The binder covers a largely hydrophobic surface of a bacterial SDR family oxidoreductase, where a helical stretch rich in phenylalanine and leucine lies beside several loops and a few basic side chains.

The target sequence is: MRVLIIGASRGLGFELVHHALEQNHHVTAFARTPDSLEVRHDRLTIVKGDVLDSNSVQQVMENQEAVFTCVGTKFTFSPVTLFSEGMKNVLAAMNAKGVKRLVAITGIGAGDSRGHGGFLFDRLFQPTLVKTIYEDKDREEELIKESTVDWTIVRPGMLTKDELKGNYQVFTDLTGVTAGYISRYEVSDFMLAQLTSTDYLKKTPLICRLAT

The starting design, a 93-residue minibinder that meets this surface with three helices and a loop, is: ENLLEVLKEFFRKNKGLSIEDFFENLYKQFKEFMKFMGFELSEEELTENFVRMMSMISKSEKIMETLLEIFKDIMSEEEYEKLKKKAEEFFNQ

The two are predicted to dock like this:
């Protein structure tokens, strides 16, 4: 498939680019600083741009069949609008170019996954350190849910550098769930599976191991 | 709202630790959290942000003094003086 990956240069987006190419997709990798992508591939197009620049997002959306968003931010206590304002541009471009499929990343603690990150996350870190980041992730989720696109909002648990494969679970009912670890490979695997599955269409799956 | 109550509950779950060991354990978990969130912070930035988080929980001089004594033993004198100055700024906010 022809897929657009927004936030592609580092972390999960970088993993997703590699994983999508391994599955023989035609990948457009969109990032502010694409130089960290040291991949050359016949099916890879690298586009430098900013999700906050509506014209850049409109141009890169042309002829895409699906969109992945893996936007990240630096740590800050200041108000955050990157996720919500970026998503406004993505949704507008999808509508203008007739692109229907969106698979977006937010994370444990967003929306109704709040309260499922464990004691310190729920009671200390989210209401202090990452409060403003998660307020904006919540705004992003509401924009997606109010849209007409065929969306899935993926909420990974605690990302680990460990090379974990195939041992994670998917939760849509969070009763009794406390999120544990998941690898970037496992998240990218799940995200790419959404290109051909309707199981989580208009759902917000939490993907992780159970915390011990 | 009741961030001090969160700290008290965390104390109860860690019953038997010295005050120093308790804060060292909390700082360790804070660092793991920041790492899992993908934030690439220096040790100086980590200590500053930890102290800032703690000042949001409580304006207690005793808690802040305890934290500074813990950090004094694990960093250079220059780094410690910078941290101490930042802690005073956060405490006065």
């Amino acid at each position: 498939m022809r897929v657009l990956i927004i936030g592609a240069s580092r972390g999960l987006g970088f993993e997703l680019v590699h994983h999508a190419l391994e599955q023989n997709h035609h990948v457009t990798a969109f990032a502010r600083t694409p130089d960290s992508l040291e991949v050359r591939h016949d099916r890879l197009t690298i586009v430098k741009g900013d999700v906050l620049d509506s014209n850049s997002v409109q141009q890169v959306m042309e002829n895409q069949e699906a969109v992945f968003t893996c936007v990240g931010t630096k740590f800050t206590f200041s108000p955050v609008t990157l996720f919500s304002e970026g998503m406004k541009n993505v949704l507008a471009a999808m509508n203008a170019k007739g692109v229907k499929r969106l698979v977006a990343i937010t994370g444990i603690g967003a929306g109704d996954s709040r309260g499922h990150g464990g004691f310190l996350f729920d009671r200390l870190f989210q209401p202090t350190l990452v409060k403003t980041i998660y307020e904006d992730k919540d705004r992003e989720e509401e924009l997606i849910k109010e849209s007409t696109v065929d969306w899935t909002i993926v909420r990974p648990g605690m990302l680990t550098k460990d090379e974990l494969k195939g041992n994670y679970q998917v939760f849509t009912d969070l009763t009794g769930v406390t999120a544990g670890y998941i690898s970037r490979y496992e998240v990218s695997d799940f995200m790419l599976a959404q290109l051909t599955s309707t199981d989580y269409l208009k759902k917000t799956p939490l993907i992780c191991r159970l915390a011990t | 709202e009741n961030l001090l109550e969160v700290l008290k509950e965390f104390f109860r779950k860690n019953k038997g630790l010295s005050i120093e060991d308790f804060f060292e354990n909390l700082y360790k978990q804070f660092k793991e959290f920041m790492k899992f969130m993908g934030f690439e912070l220096s040790e100086e930035e980590l200590t500053e942000n930890f102290v800032r988080m703690m000042s949001m929980i409580s304006k207690s001089e005793k808690i802040m003094e305890t934290l500074l004594e813990i950090f004094k033993d694990i960093m250079s004198e220059e780094e410690y003086e910078k941290l101490k100055k930042k802690a005073e700024e956060f405490f006065n906010q």

All structures and outcomes here come from computation, and none has been measured. Each candidate mutates the incumbent, the best binder so far.

Q: What happens on mutating valine 6 to alanine in helix 1?

A: The mutation is predicted to be damaging and is dropped. Val6 rests against the target's Phe119 and Arg123, whereas alanine keeps no regular contact, and the binder's Glu9 loses both residues too. A methyl group is probably too small here.

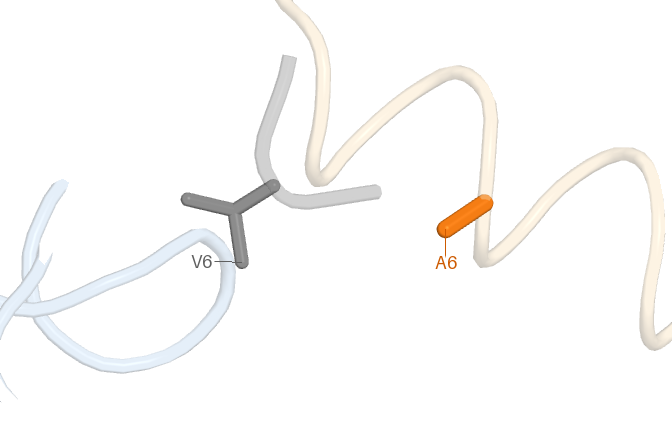
Valine 6 to alanine, with the old binder laid onto the new pose, the old side chain gray and the new orange; target residues, otherwise blue, are too distant to appear. In every panel, a dashed line is a polar contact in that particular model; some don't hold up in repeat predictions, and the text doesn't count them.

Q: How does glutamate 9 to arginine in helix 1 fare together with lysine 35 to arginine in helix 2?

A: This candidate is inferior by the score, so the incumbent stays. Glu9 touches the target's Phe119 and forms a salt bridge with its Arg123. Arg9 instead puts positive charge beside Arg123, while Arg35 sits near the target's Lys161. Repulsion is plausible, though the two effects cannot be separated.

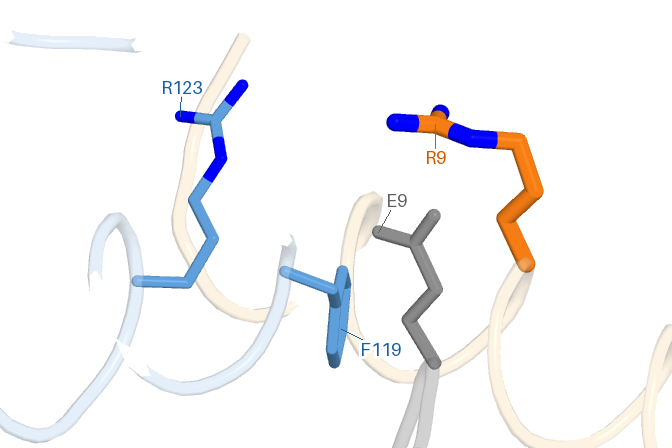
Glutamate 9 to arginine, with the target's Phe119 and Arg123.

Q: What about phenylalanine 33 to tyrosine in helix 2, with asparagine 49 to glutamine in helix 3?

A: The pair is predicted to be severely damaging and is discarded. Phe33 nestles among the target's Phe121, Phe125, Leu129 and Val130, and Asn49 meets its Phe75. The mutant cannot be placed reliably, leaving its contacts unknown. Burying a hydroxyl in that oily cluster may be costly, but the glutamine could also contribute.

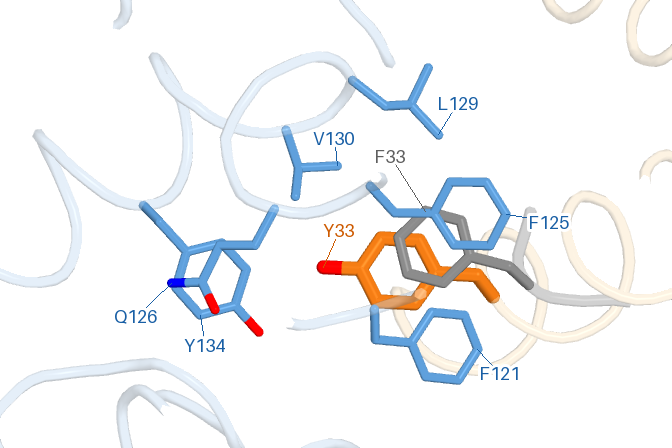
Phenylalanine 33 to tyrosine, with target residues including Phe121, Phe125, Leu129 and Val130.

Q: Does phenylalanine 10 to tyrosine, in helix 1, make a difference?

A: It is predicted to be tolerated, without displacing the incumbent. The ring keeps the target's Phe119 but loses Leu120. Elsewhere, the binder's Leu26 gains the target's Leu124 and its Lys35 leaves the target's Lys161, changes that may roughly cancel.

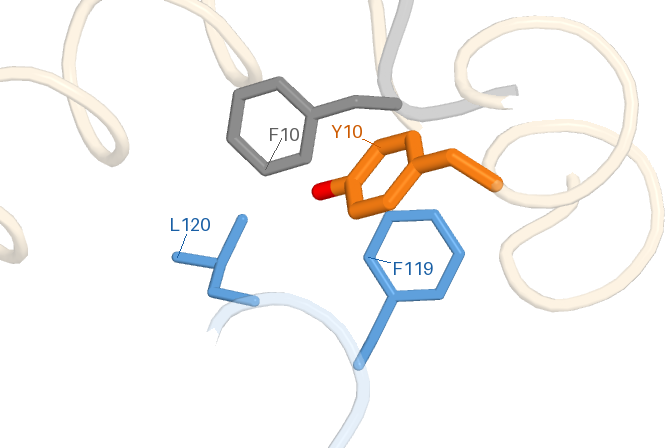
Phenylalanine 10 to tyrosine, beside the target's Phe119 and Leu120.

Q: What follows from methionine 54 to isoleucine in helix 3?

A: The candidate is superior by the score and becomes the incumbent. Neither side chain consistently touches the target, so direct contacts do not explain the gain. The binder's Leu26 picks up the target's Leu124, while Glu9's salt bridge and Lys35's contact disappear. Isoleucine may alter how the helices settle together.

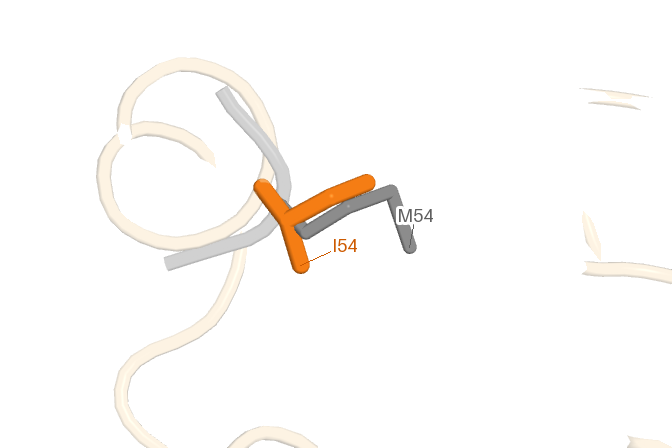
Methionine 54 to isoleucine, with no target residue near enough to draw.

Q: How does the design respond to glutamate 5 to proline in helix 1?

A: The two versions are level by the score, and Glu5 stays. In the incumbent it forms a salt bridge with the target's Arg123, while proline has no lasting contact. That bridge seems dispensable, and proline is often accommodated near the start of a helix.

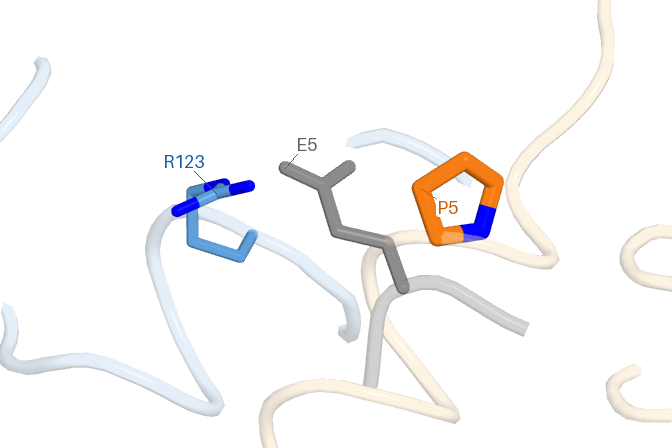
Glutamate 5 to proline, with the target's Arg123.

Q: What is the effect of asparagine 49 to tryptophan in helix 3?

A: It is predicted to be highly damaging and is rejected. Both residues contact the target's Phe75 and Phe77. With tryptophan, however, the binder's Met53 and Met56 lose the target's Thr128, and Leu26 loses the target's Leu124. Despite some gains elsewhere, the bulky indole may wedge helix 3 out of position.

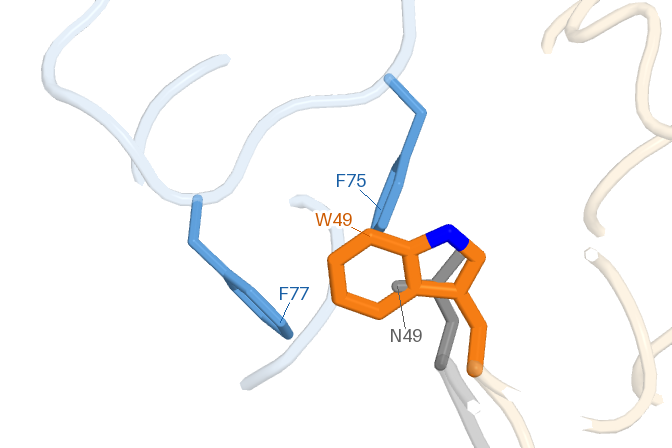
Asparagine 49 to tryptophan, against the target's Phe75 and Phe77.

Q: Suppose phenylalanine 10 to tyrosine is combined with asparagine 49 to valine. What results?

A: The combination is predicted to be advantageous, and both mutations carry forward. Phe10 has no stable contact in this incumbent, but Tyr10 reaches the target's Phe119 and Leu120. Val49 retains the target's Phe75 and Phe77, and the binder's Met37 gains the target's Tyr134. A compact nonpolar residue plausibly suits the two phenylalanines. Tyrosine alone was neutral, but on an earlier incumbent, so valine cannot take sole credit.

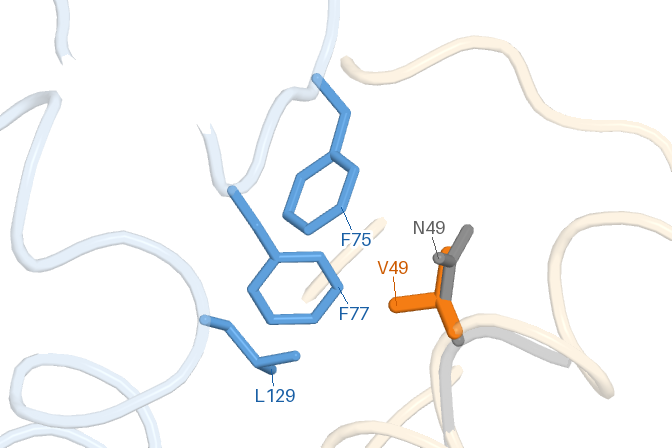
Asparagine 49 to valine, with the target's Phe75, Phe77 and Leu129.

Q: How does methionine 53 to phenylalanine, in helix 3, compare?

A: By the score it is inferior, and methionine remains. The ring keeps methionine's contacts with the target's Phe125, Thr128 and Leu129 and adds Leu124. Yet the binder's Tyr10 and Met37 lose the target's Leu120 and Tyr134, respectively. A flexible chain may fit here with less disturbance than a rigid ring.

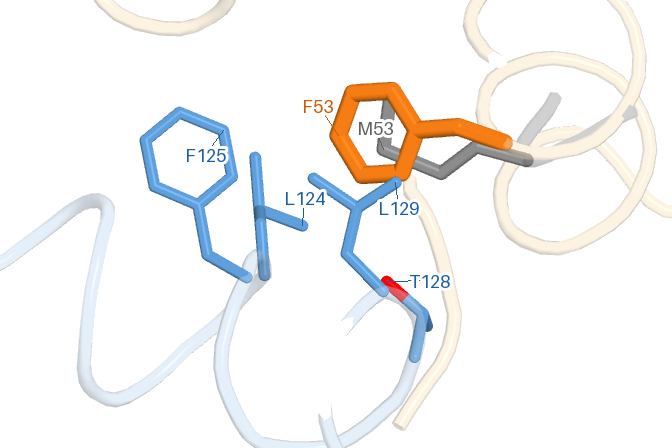
Methionine 53 to phenylalanine, among the target's Leu124, Phe125, Thr128 and Leu129.

Q: What does glutamine 29 to glutamate do in helix 2?

A: Predicted to be advantageous, it joins the incumbent. Either residue lies against the target's Leu120, and the unchanged contacts offer no explanation. The added negative charge might complement the target's basic residues at a distance.

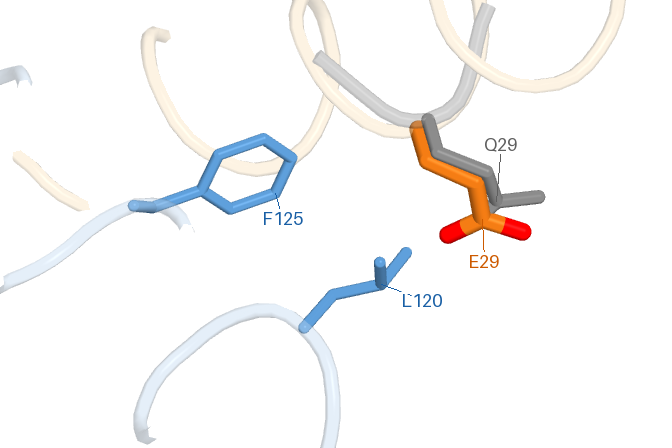
Glutamine 29 to glutamate, with the target's Leu120 and Phe125.

Q: And phenylalanine 36 to methionine, also in helix 2?

A: This mutation is predicted to be tolerated but is not adopted. Phe36 lies across the target's Ile108, Phe121, Gly157 and Met158, whereas methionine meets its Tyr181. One hydrophobic contact site apparently substitutes for another.

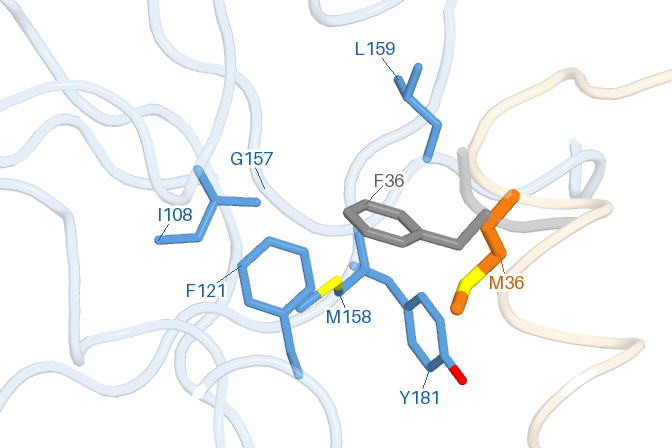
Phenylalanine 36 to methionine, with target residues including Ile108, Phe121, Met158 and Tyr181.

Q: What comes of methionine 37 to leucine in helix 2, plus arginine 52 to leucine in helix 3?

A: The candidate is far inferior by the score, and neither mutation is kept. Residue 37 trades the target's Tyr134 for Val130, while residue 52 gives up the target's Phe77. Leucine may lack the reach of the longer originals, though either mutation could account for most of the loss.

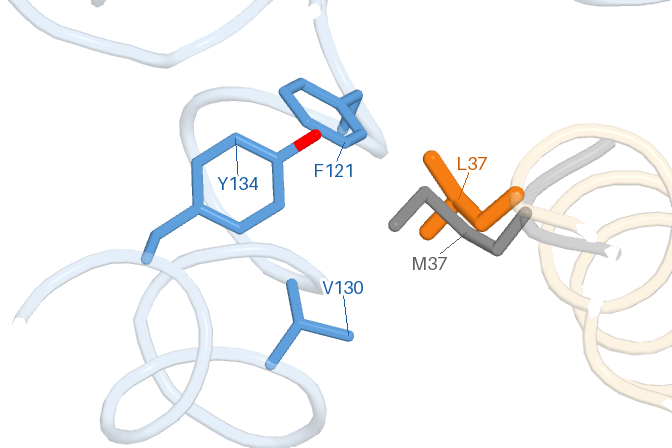
Methionine 37 to leucine, with the target's Phe121, Val130 and Tyr134.

Q: Where does tyrosine 10 to isoleucine leave the design?

A: It is about equal by the score, so tyrosine stays. Isoleucine preserves contact with the target's Phe119 and Leu120, suggesting that an aromatic ring is optional. The binder's Glu1 and Glu9 lose interactions with the target's Arg123 at no evident net cost.

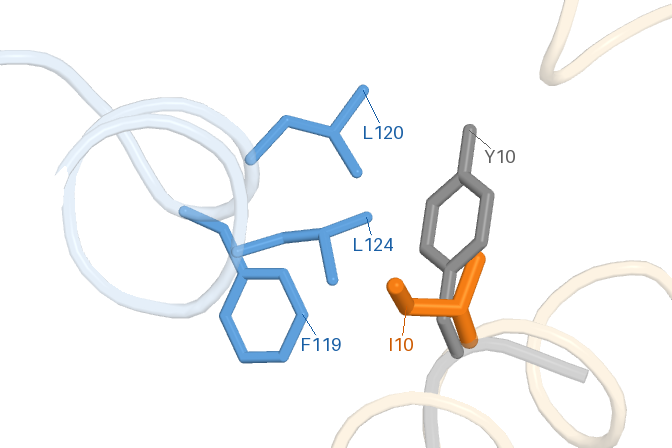
Tyrosine 10 to isoleucine, with the target's Phe119, Leu120 and Leu124.

Q: How does leucine 3 to glutamine, early in helix 1, turn out?

A: It is predicted to be advantageous and is retained. Leucine touches the target's Pro127 and Thr128, while glutamine touches Leu124 and Pro127. If this site is partly exposed, glutamine may pack with its methylenes while leaving its amide in water.

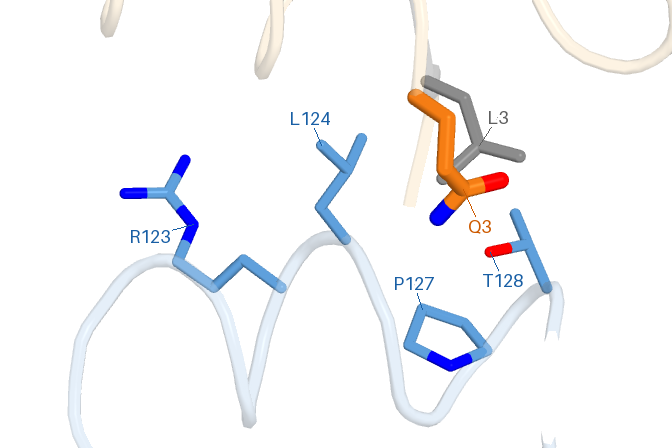
Leucine 3 to glutamine, with the target's Arg123, Leu124, Pro127 and Thr128.

Q: What happens with arginine 52 to serine in helix 3?

A: The mutation is predicted to be damaging, so arginine stays. Serine still touches the target's Phe77, but the binder's Met56 and Ile57 lose the target's Thr128 and Leu124, respectively. Arginine's long chain may help seat this helix.

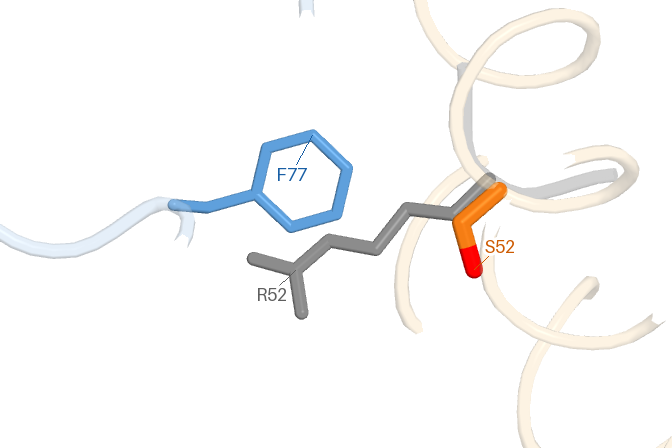
Arginine 52 to serine, beside the target's Phe77.

Q: How does tyrosine 10 to valine fare?

A: It is inferior by the score and is set aside. Valine holds the target's Phe119 but misses Leu120, and the binder's Leu26 and Phe36 also shed contacts. Since phenylalanine, tyrosine and isoleucine all serve here, valine is probably too small.

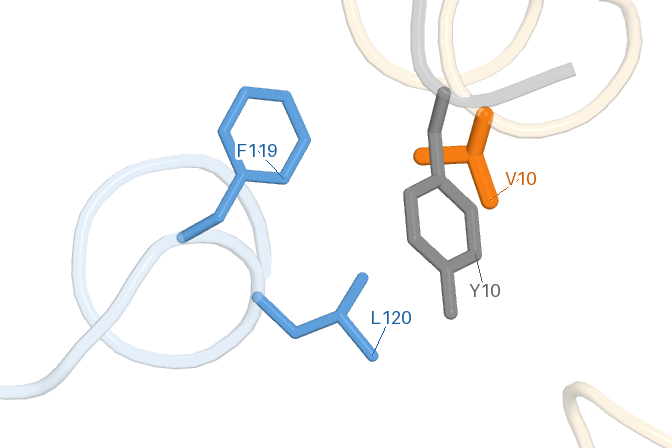
Tyrosine 10 to valine, with the target's Phe119 and Leu120.

The best design overall is: ENQLEVLKEYFRKNKGLSIEDFFENLYKEFKEFMKFMGFELSEEELTEVFVRMISMISKSEKIMETLLEIFKDIMSEEEYEKLKKKAEEFFNQ

It carries leucine 3 to glutamine, phenylalanine 10 to tyrosine, glutamine 29 to glutamate, asparagine 49 to valine and methionine 54 to isoleucine. It is far superior to the start by the score, and its interface is predicted with confidence.

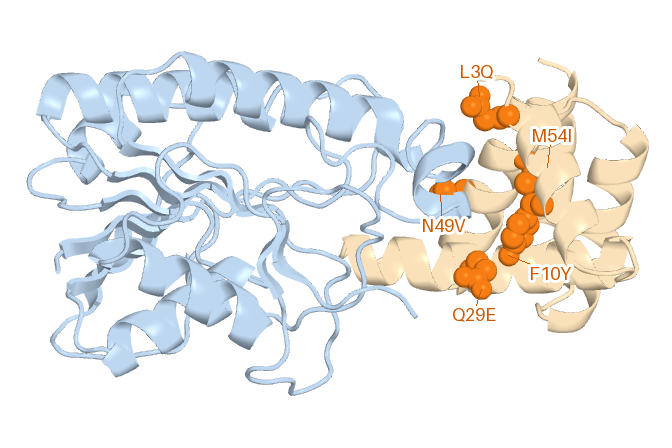
The whole final complex, with the target pale blue, the binder pale orange and the mutated side chains as orange spheres.

Against this target, the predictions favor a closely fitted hydrophobic face. The binder's Phe30, Phe33 and flexible Met53 cover the target's Phe125 and Leu129. Its Met34, Phe39 and Val49 gather on the target's Phe75, Met37 reaches the target's Tyr134, and the long Arg52 lies on the target's Phe77. Around the target's Phe119, binder position 6 favors valine over alanine, and position 10 a hydrophobic residue larger than valine. Position 36 accepts phenylalanine or methionine. Glutamine at 3, glutamate at 29 and isoleucine at 54 are also favored, for less certain reasons.

The predictions disfavor tryptophan at binder position 49, phenylalanine at 53 and a short residue at 52. On the weaker evidence of paired mutations, they also caution against positive charge facing the target's Arg123, a hydroxyl on the binder's Phe33 and leucine at position 37.